# Fitting a helical minibinder to the loops of a DUF3168 protein

This site on the DUF3168 domain-containing protein from Brevundimonas poses a mixed chemical problem. It consists mostly of loops, where hydrophobic side chains lie among charged residues and exposed backbone, so a binder has to cover the former while accommodating the latter. All structures and affinity outcomes here are computed, with no measurements behind them.

Target sequence: MSDPQLPLQAAMLAAAKASPAVTALLGSGSAIRFYDRTPDKPDYPMATFGPMQTIPDYDSCGTVYEIAAQVDCWSMAVGFPEVKRLTAAMVAALDQKLSVTGWAVDRRRCTVRTQREADGLTSRSIISLRYWLRPAA

Starting 80-residue minibinder: STRAERVARLQRRFARLRARLDRMMEADPDGTDPKVQELVRLATQVVEQLQKIFKSDDPTEEDEQELYEHIERLQRAFDQ

Structure prediction before any mutation:
Amino acid sequence: MSDPQLPLQAAMLAAAKASPAVTALLGSGSAIRFYDRTPDKPDYPMATFGPMQTIPDYDSCGTVYEIAAQVDCWSMAVGFPEVKRLTAAMVAALDQKLSVTGWAVDRRRCTVRTQREADGLTSRSIISLRYWLRPAA
Amino acid sequence: STRAERVARLQRRFARLRARLDRMMEADPDGTDPKVQELVRLATQVVEQLQKIFKSDDPTEEDEQELYEHIERLQRAFDQ
């Protein structure tokens, strides 16, 4: 059974697109501002996929995957309200049993940290997510 | 100095004013203080001008001058 990082990331994007709260802030459909990497000249607010790591589970004999995923939310608005609204919407969309074809998915953990970036202008929230994935019966 | 360097200096000046405003907004979470409301409006104009500059392939002297003027208006509002 192959490591499900790719289908998990696709499901995370689909969950964001299905959330009215997320699409109100990031746009909808193919225009959604949720990227694999920051565009050269991005419109704000936006979100990006951060690192994704598969954590070994030697007791599962290769049938269970634990995946640590990061999503960053970004805003240039004055203060923190916009980035906090986007982050709350994104957590609600992502910190759940995502629909991944061929897999049973459990959410395990979600933590959030919000900070002003070194440029003094951009706000960033770092969403750290943990999922367990088992082959569906 | 180059225009890019001058814009960078203006951006750092704005970042300091924005940090002050962030603290004032934390102290007025309901957003009811008229001075805070005016500072937010003026700071938003600076952000809009910076975004225009960041998206431009060739920002002009007028773009730089407008940024300077927005920052000056914000500074004066802080100083009132």

Helices 1 and 2 of the binder meet the target's Met76, Val78 and Leu121, flanked by salt bridges to its Lys41, Asp43 and Arg116. Each step makes substitutions in the current lead, the best binder so far.

## 1. V47M

V47M, in helix 2, leaves predicted affinity about the same. Valine rests on target Met76, and the longer methionine also reaches target Leu121. The extra reach brings no evident benefit, so valine stays.

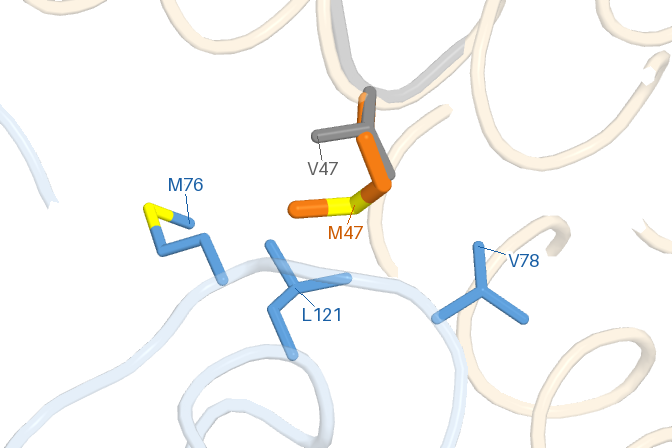
V47M with target Met76, Val78 and Leu121, showing the old side chain in gray, the new in orange and target residues in blue. Each close-up shows one of several predicted models, with close polar atoms joined by dashes; the description keeps to bonds found in a majority of the models.

## 2. T44D

With T44D in helix 2, predicted affinity falls. Both side chains only graze target Val78, but binder Phe54 loses contact with target Leu121. A carboxylate may also be costly beside a hydrophobic patch.

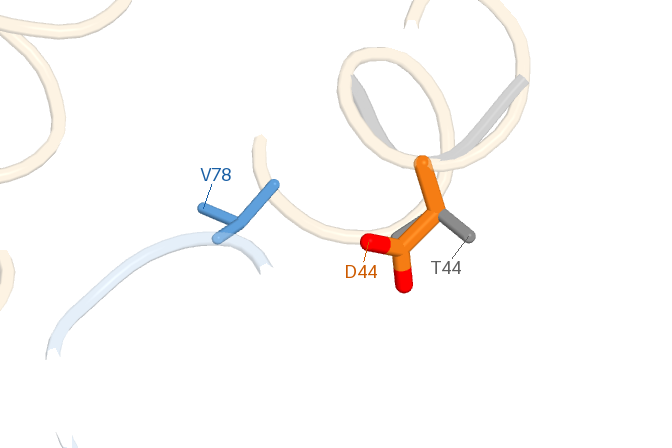
T44D beside target Val78.

## 3. A15G and L21Y

The helix 1 pair A15G and L21Y is disfavored by the calculation. Glycine largely gives up alanine's contact with target Gly120, while tyrosine, like leucine, lies against target Val78. Either glycine's poor helix propensity or tyrosine's bulk could be responsible.

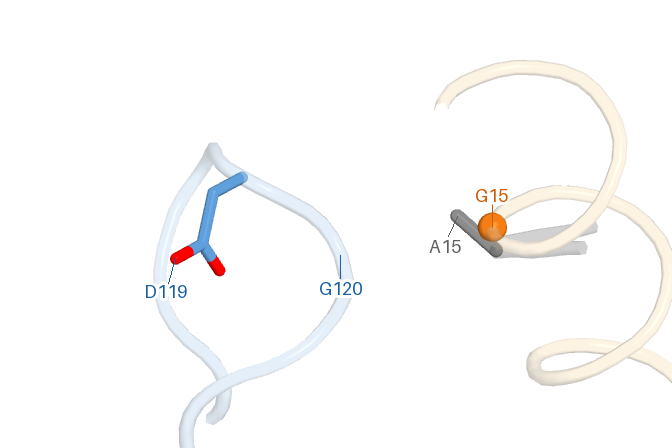
A15G with target Asp119 and Gly120.

## 4. Q11R

Predicted affinity holds steady with Q11R in helix 1, which is not kept. Glutamine leans on target Leu121, whereas arginine merely brushes it and Asp119. Binder Ser56 gains a backbone hydrogen bond to target Lys41 while binder Phe54 leaves Leu121, and these changes may offset each other.

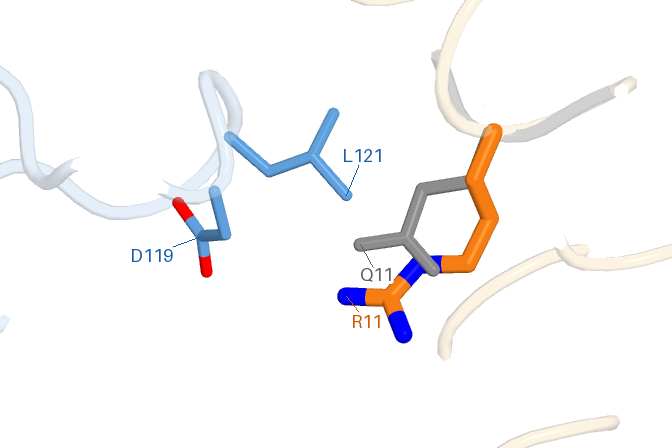
Q11R near target Asp119 and Leu121.

## 5. F14K

F14K, in helix 1, is expected to reduce affinity sharply. The phenylalanine ring sits against target Leu121, and with lysine the binder cannot be placed reliably. Putting a charge into this hydrophobic contact is the likely cause.

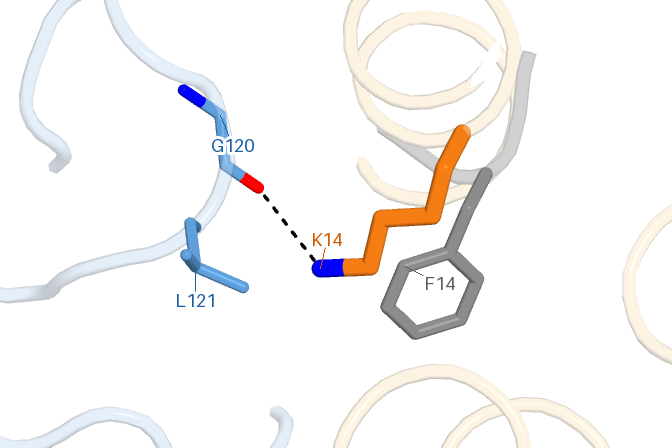
F14K with target Gly120 and Leu121.

## 6. R18Q and A43Y

Combining R18Q in helix 1 with A43Y in helix 2 makes predicted affinity fall steeply. In the current lead, Arg18 hydrogen-bonds to the backbone of target Met76, Ala77 and Leu121, and binder Ala43 touches target Val78. The variant yields no trustworthy complex, and this step alone cannot apportion the loss.

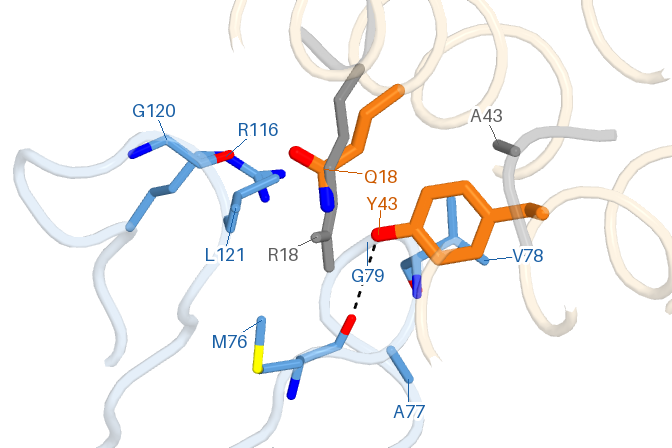
R18Q and A43Y with target Met76, Ala77, Val78, Arg116 and Leu121.

## 7. A43Y

A43Y by itself is predicted to diminish binding severely. Again no convincing binding mode emerges, probably because a ring cannot fit where alanine's methyl meets target Val78. This substitution suffices to explain the previous step, leaving the effect of R18Q unknown.

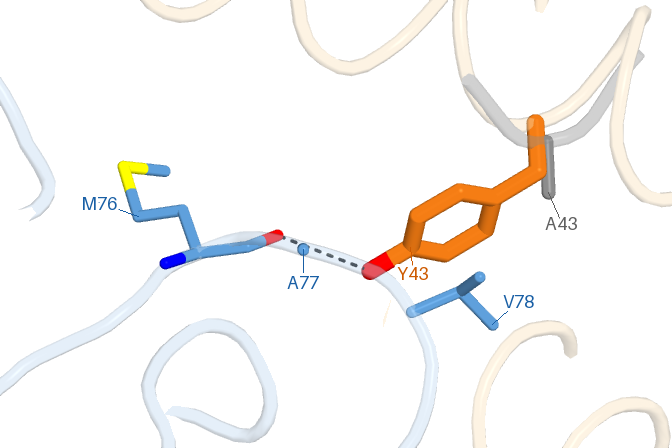
A43Y with target Met76, Ala77 and Val78.

## 8. D22K

With D22K in helix 1, predicted affinity decreases. Aspartate's salt bridge to target Arg116 is lost and the binder docks differently, its lysine touching target Ile55 and pairing with target Glu66 near Arg130. Repulsion from Arg116 plausibly discourages the original arrangement.

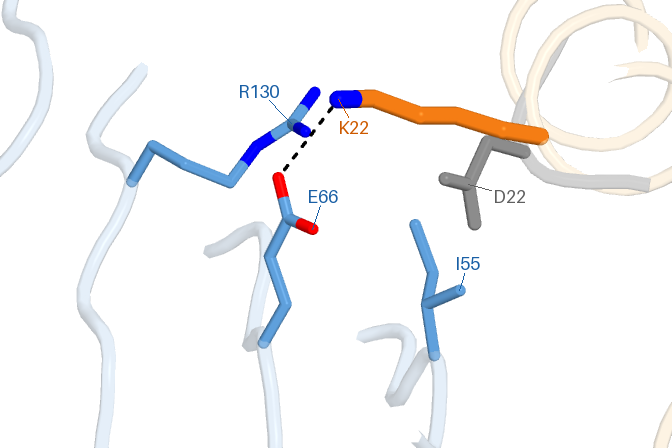
D22K with target Ile55, Glu66 and Arg130, the old binder superimposed on the new pose.

## 9. Q11W and Q51W

Q11W and Q51W, in helices 1 and 2 respectively, are together expected to reduce affinity. Binder Trp11 keeps the contact with target Leu121, and Trp51 extends beyond target Met76 to Pro42 and Tyr44. The broader contacts do not explain the loss, nor single out either tryptophan.

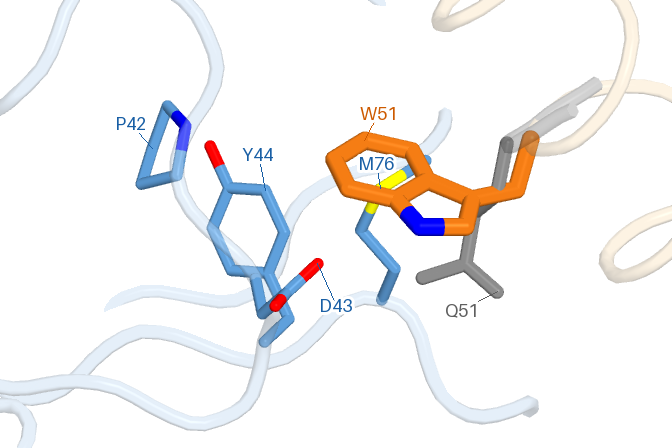
Q51W with target Pro42, Asp43, Tyr44 and Met76.

## 10. L21R

L21R, in helix 1, is strongly disfavored by the calculation. Leucine covers target Val78, whereas the arginine variant has no dependable placement, presumably because burying a charge there is costly. The starting design is still the current lead.

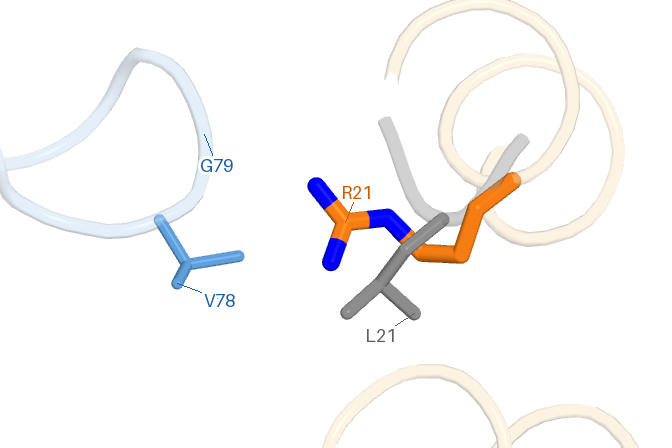
L21R beside target Val78 and Gly79.

## 11. L50F

With L50F in helix 2, predicted affinity rises, and this variant becomes the current lead. Phenylalanine keeps leucine's contact with target Leu121 and may fill the space around it better. Binder Gln11 also gains a hydrogen bond to the backbone of target Asp119, while binder Arg18 stops packing against Leu121.

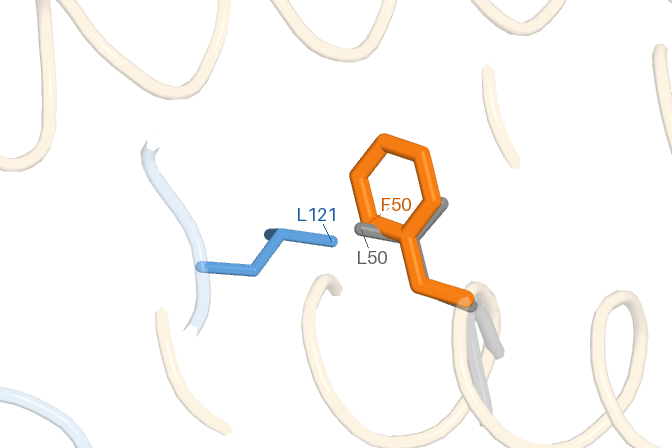
L50F with target Leu121.

## 12. F54Y

F54Y, in helix 2, makes little difference to predicted affinity and is not adopted. Tyrosine stays on target Leu121 but loses target Met76, and binder Ala15 slips away from target Gly120. Neither lost contact appears decisive here.

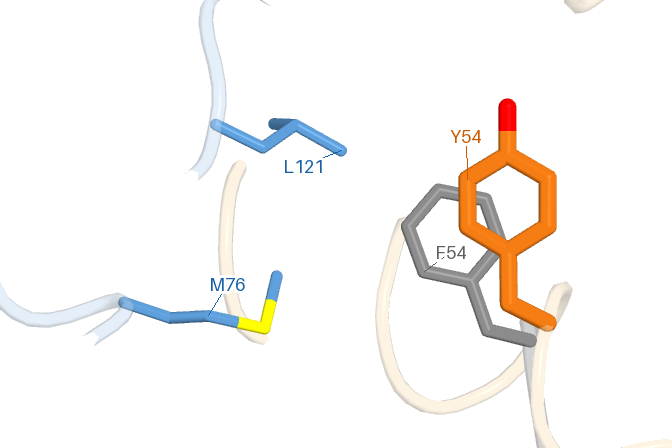
F54Y with target Met76 and Leu121.

## 13. Q51K

Q51K, in helix 2, is predicted to boost binding and joins L50F in the current lead. Lysine lies along target Met76 as glutamine does, while binder Ala15 loosens from target Gly120. Lysine's longer aliphatic stem may suit methionine, but the contacts offer no clear explanation.

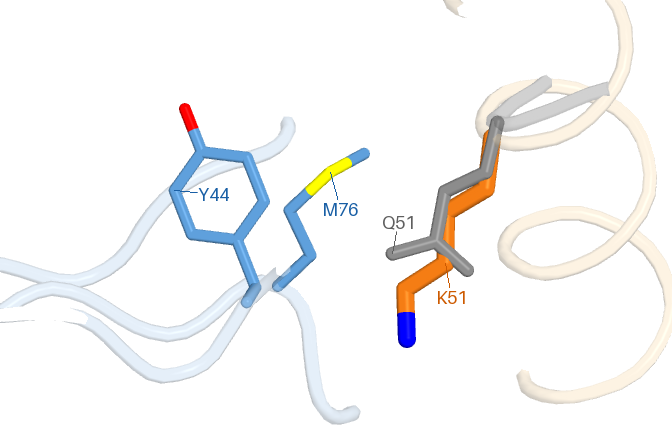
Q51K near target Tyr44 and Met76.

## 14. V47M

Repeated on the current lead, V47M leaves predicted affinity essentially unchanged. Methionine again adds target Leu121 to its contact with Met76. Binder Arg18 returns to Leu121, and binder Lys55 gains a backbone hydrogen bond to target Lys41. More contacts need not mean a better design, and valine is retained.

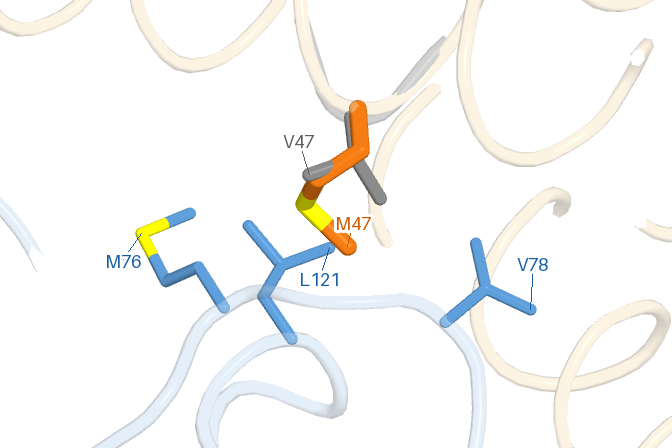
V47M with target Met76, Val78 and Leu121.

## 15. Q11Y and D57N

With Q11Y in helix 1 and D57N in the loop after helix 2, predicted affinity decreases greatly. Tyrosine adds packing and a hydrogen bond with target Asp119, but asparagine forfeits the salt bridge to target Lys41. Binder Lys55 loses its bond to the Lys41 backbone, and binder Phe50 leaves target Leu121, although binder Arg18 and Leu21 gain packing. The missing charge is a plausible cause, but it is not tested alone.

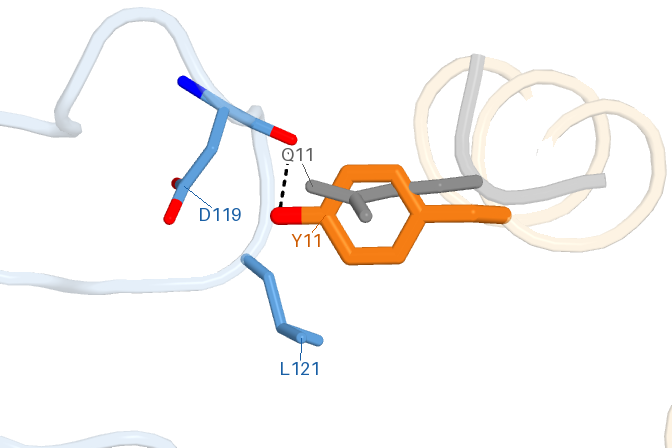
Q11Y with target Asp119 and Leu121.

## 16. A15K and R18N

A15K and R18N, about a turn apart on helix 1, are expected to enhance affinity greatly, and both enter the current lead. Where alanine hardly reaches target Gly120, lysine rests on it and hydrogen-bonds to the backbone of target Ala118. Asparagine trades arginine's contacts with target Ala77 and Val78 for a hydrogen bond to the Gly120 backbone, and removes a positive charge near target Arg116.

Binder Leu21 and Met25 also gain contact with target Val78, and binder Asp22 with target Phe80. Less repulsion and less bulk at position 18 may let the helix seat more closely, though the credit belongs to the pair.

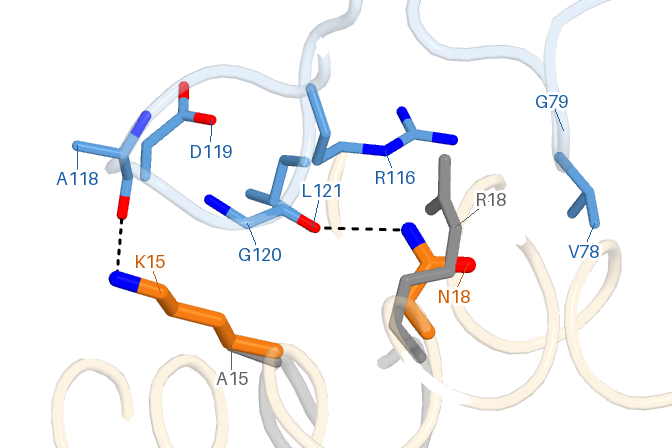
R18N and A15K with target Val78, Arg116, Ala118, Gly120 and Leu121.

## 17. F54L

The calculation is indifferent to F54L in helix 2, so phenylalanine stays. Leucine keeps target Met76 but gives up target Leu121. Taken with F54Y, this suggests that the position tolerates several sizeable, largely hydrophobic side chains.

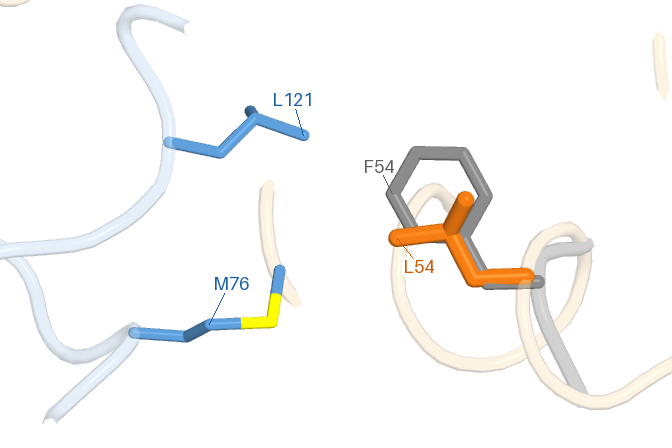
F54L with target Met76 and Leu121.

## 18. K15R

K15R, in helix 1, leaves predicted affinity about level and is not carried forward. Arginine still covers target Gly120 but lacks the bond to target Ala118, and binder Ser56 loses its backbone bond to target Lys41. Neither hydrogen bond seems indispensable.

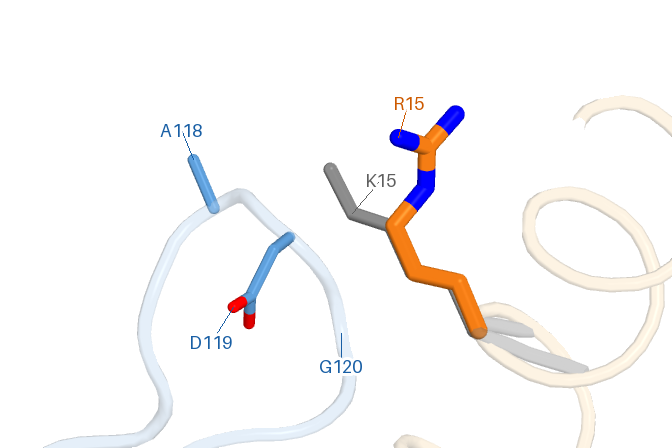
K15R with target Ala118, Asp119 and Gly120.

## What this target wants from a binder

The best design comes from step 16 and carries A15K, R18N, L50F and Q51K. Its predicted affinity is far above that of the start, and its interface is modelled with confidence.

Final sequence: STRAERVARLQRRFKRLNARLDRMMEADPDGTDPKVQELVRLATQVVEQFKKIFKSDDPTEEDEQELYEHIERLQRAFDQ

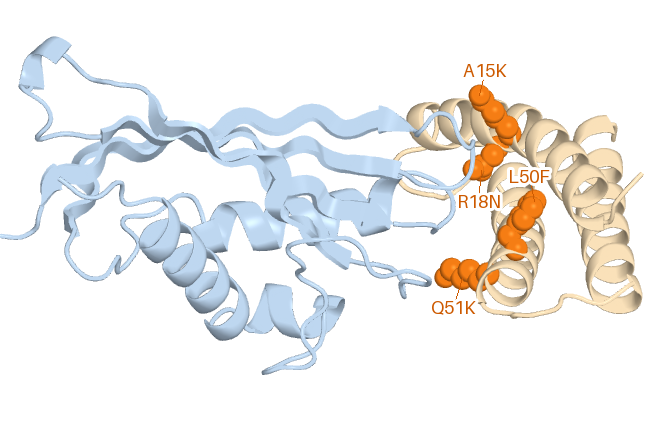
The final complex, with the target in pale blue, the binder in pale orange and side chains that differ from the start as orange spheres.

The predictions favor a closely fitted hydrophobic center. Binder Phe14 and Phe50 supply aromatic faces for target Leu121, while binder Leu21, Met25, Val40 and a small Ala43 surround target Val78. Against target Met76, lysine is preferred to glutamine at binder position 51, and positions 47 and 54 accept the hydrophobic alternatives tried.

Around that center, the calculation favors a long basic side chain at binder position 15 together with a short, neutral amide at 18, both facing target Gly120. It also appears to favor acids at 22 and 57, opposite target Arg116 and Lys41, although the evidence for 57 comes from a paired substitution.

The predictions argue against positive charge at binder positions 14, 21 and 22, a bulky ring at 43 and aspartate at 44. They also disfavor glycine at 15 combined with tyrosine at 21, and tryptophans at both 11 and 51, even though the latter pair touches more of the target.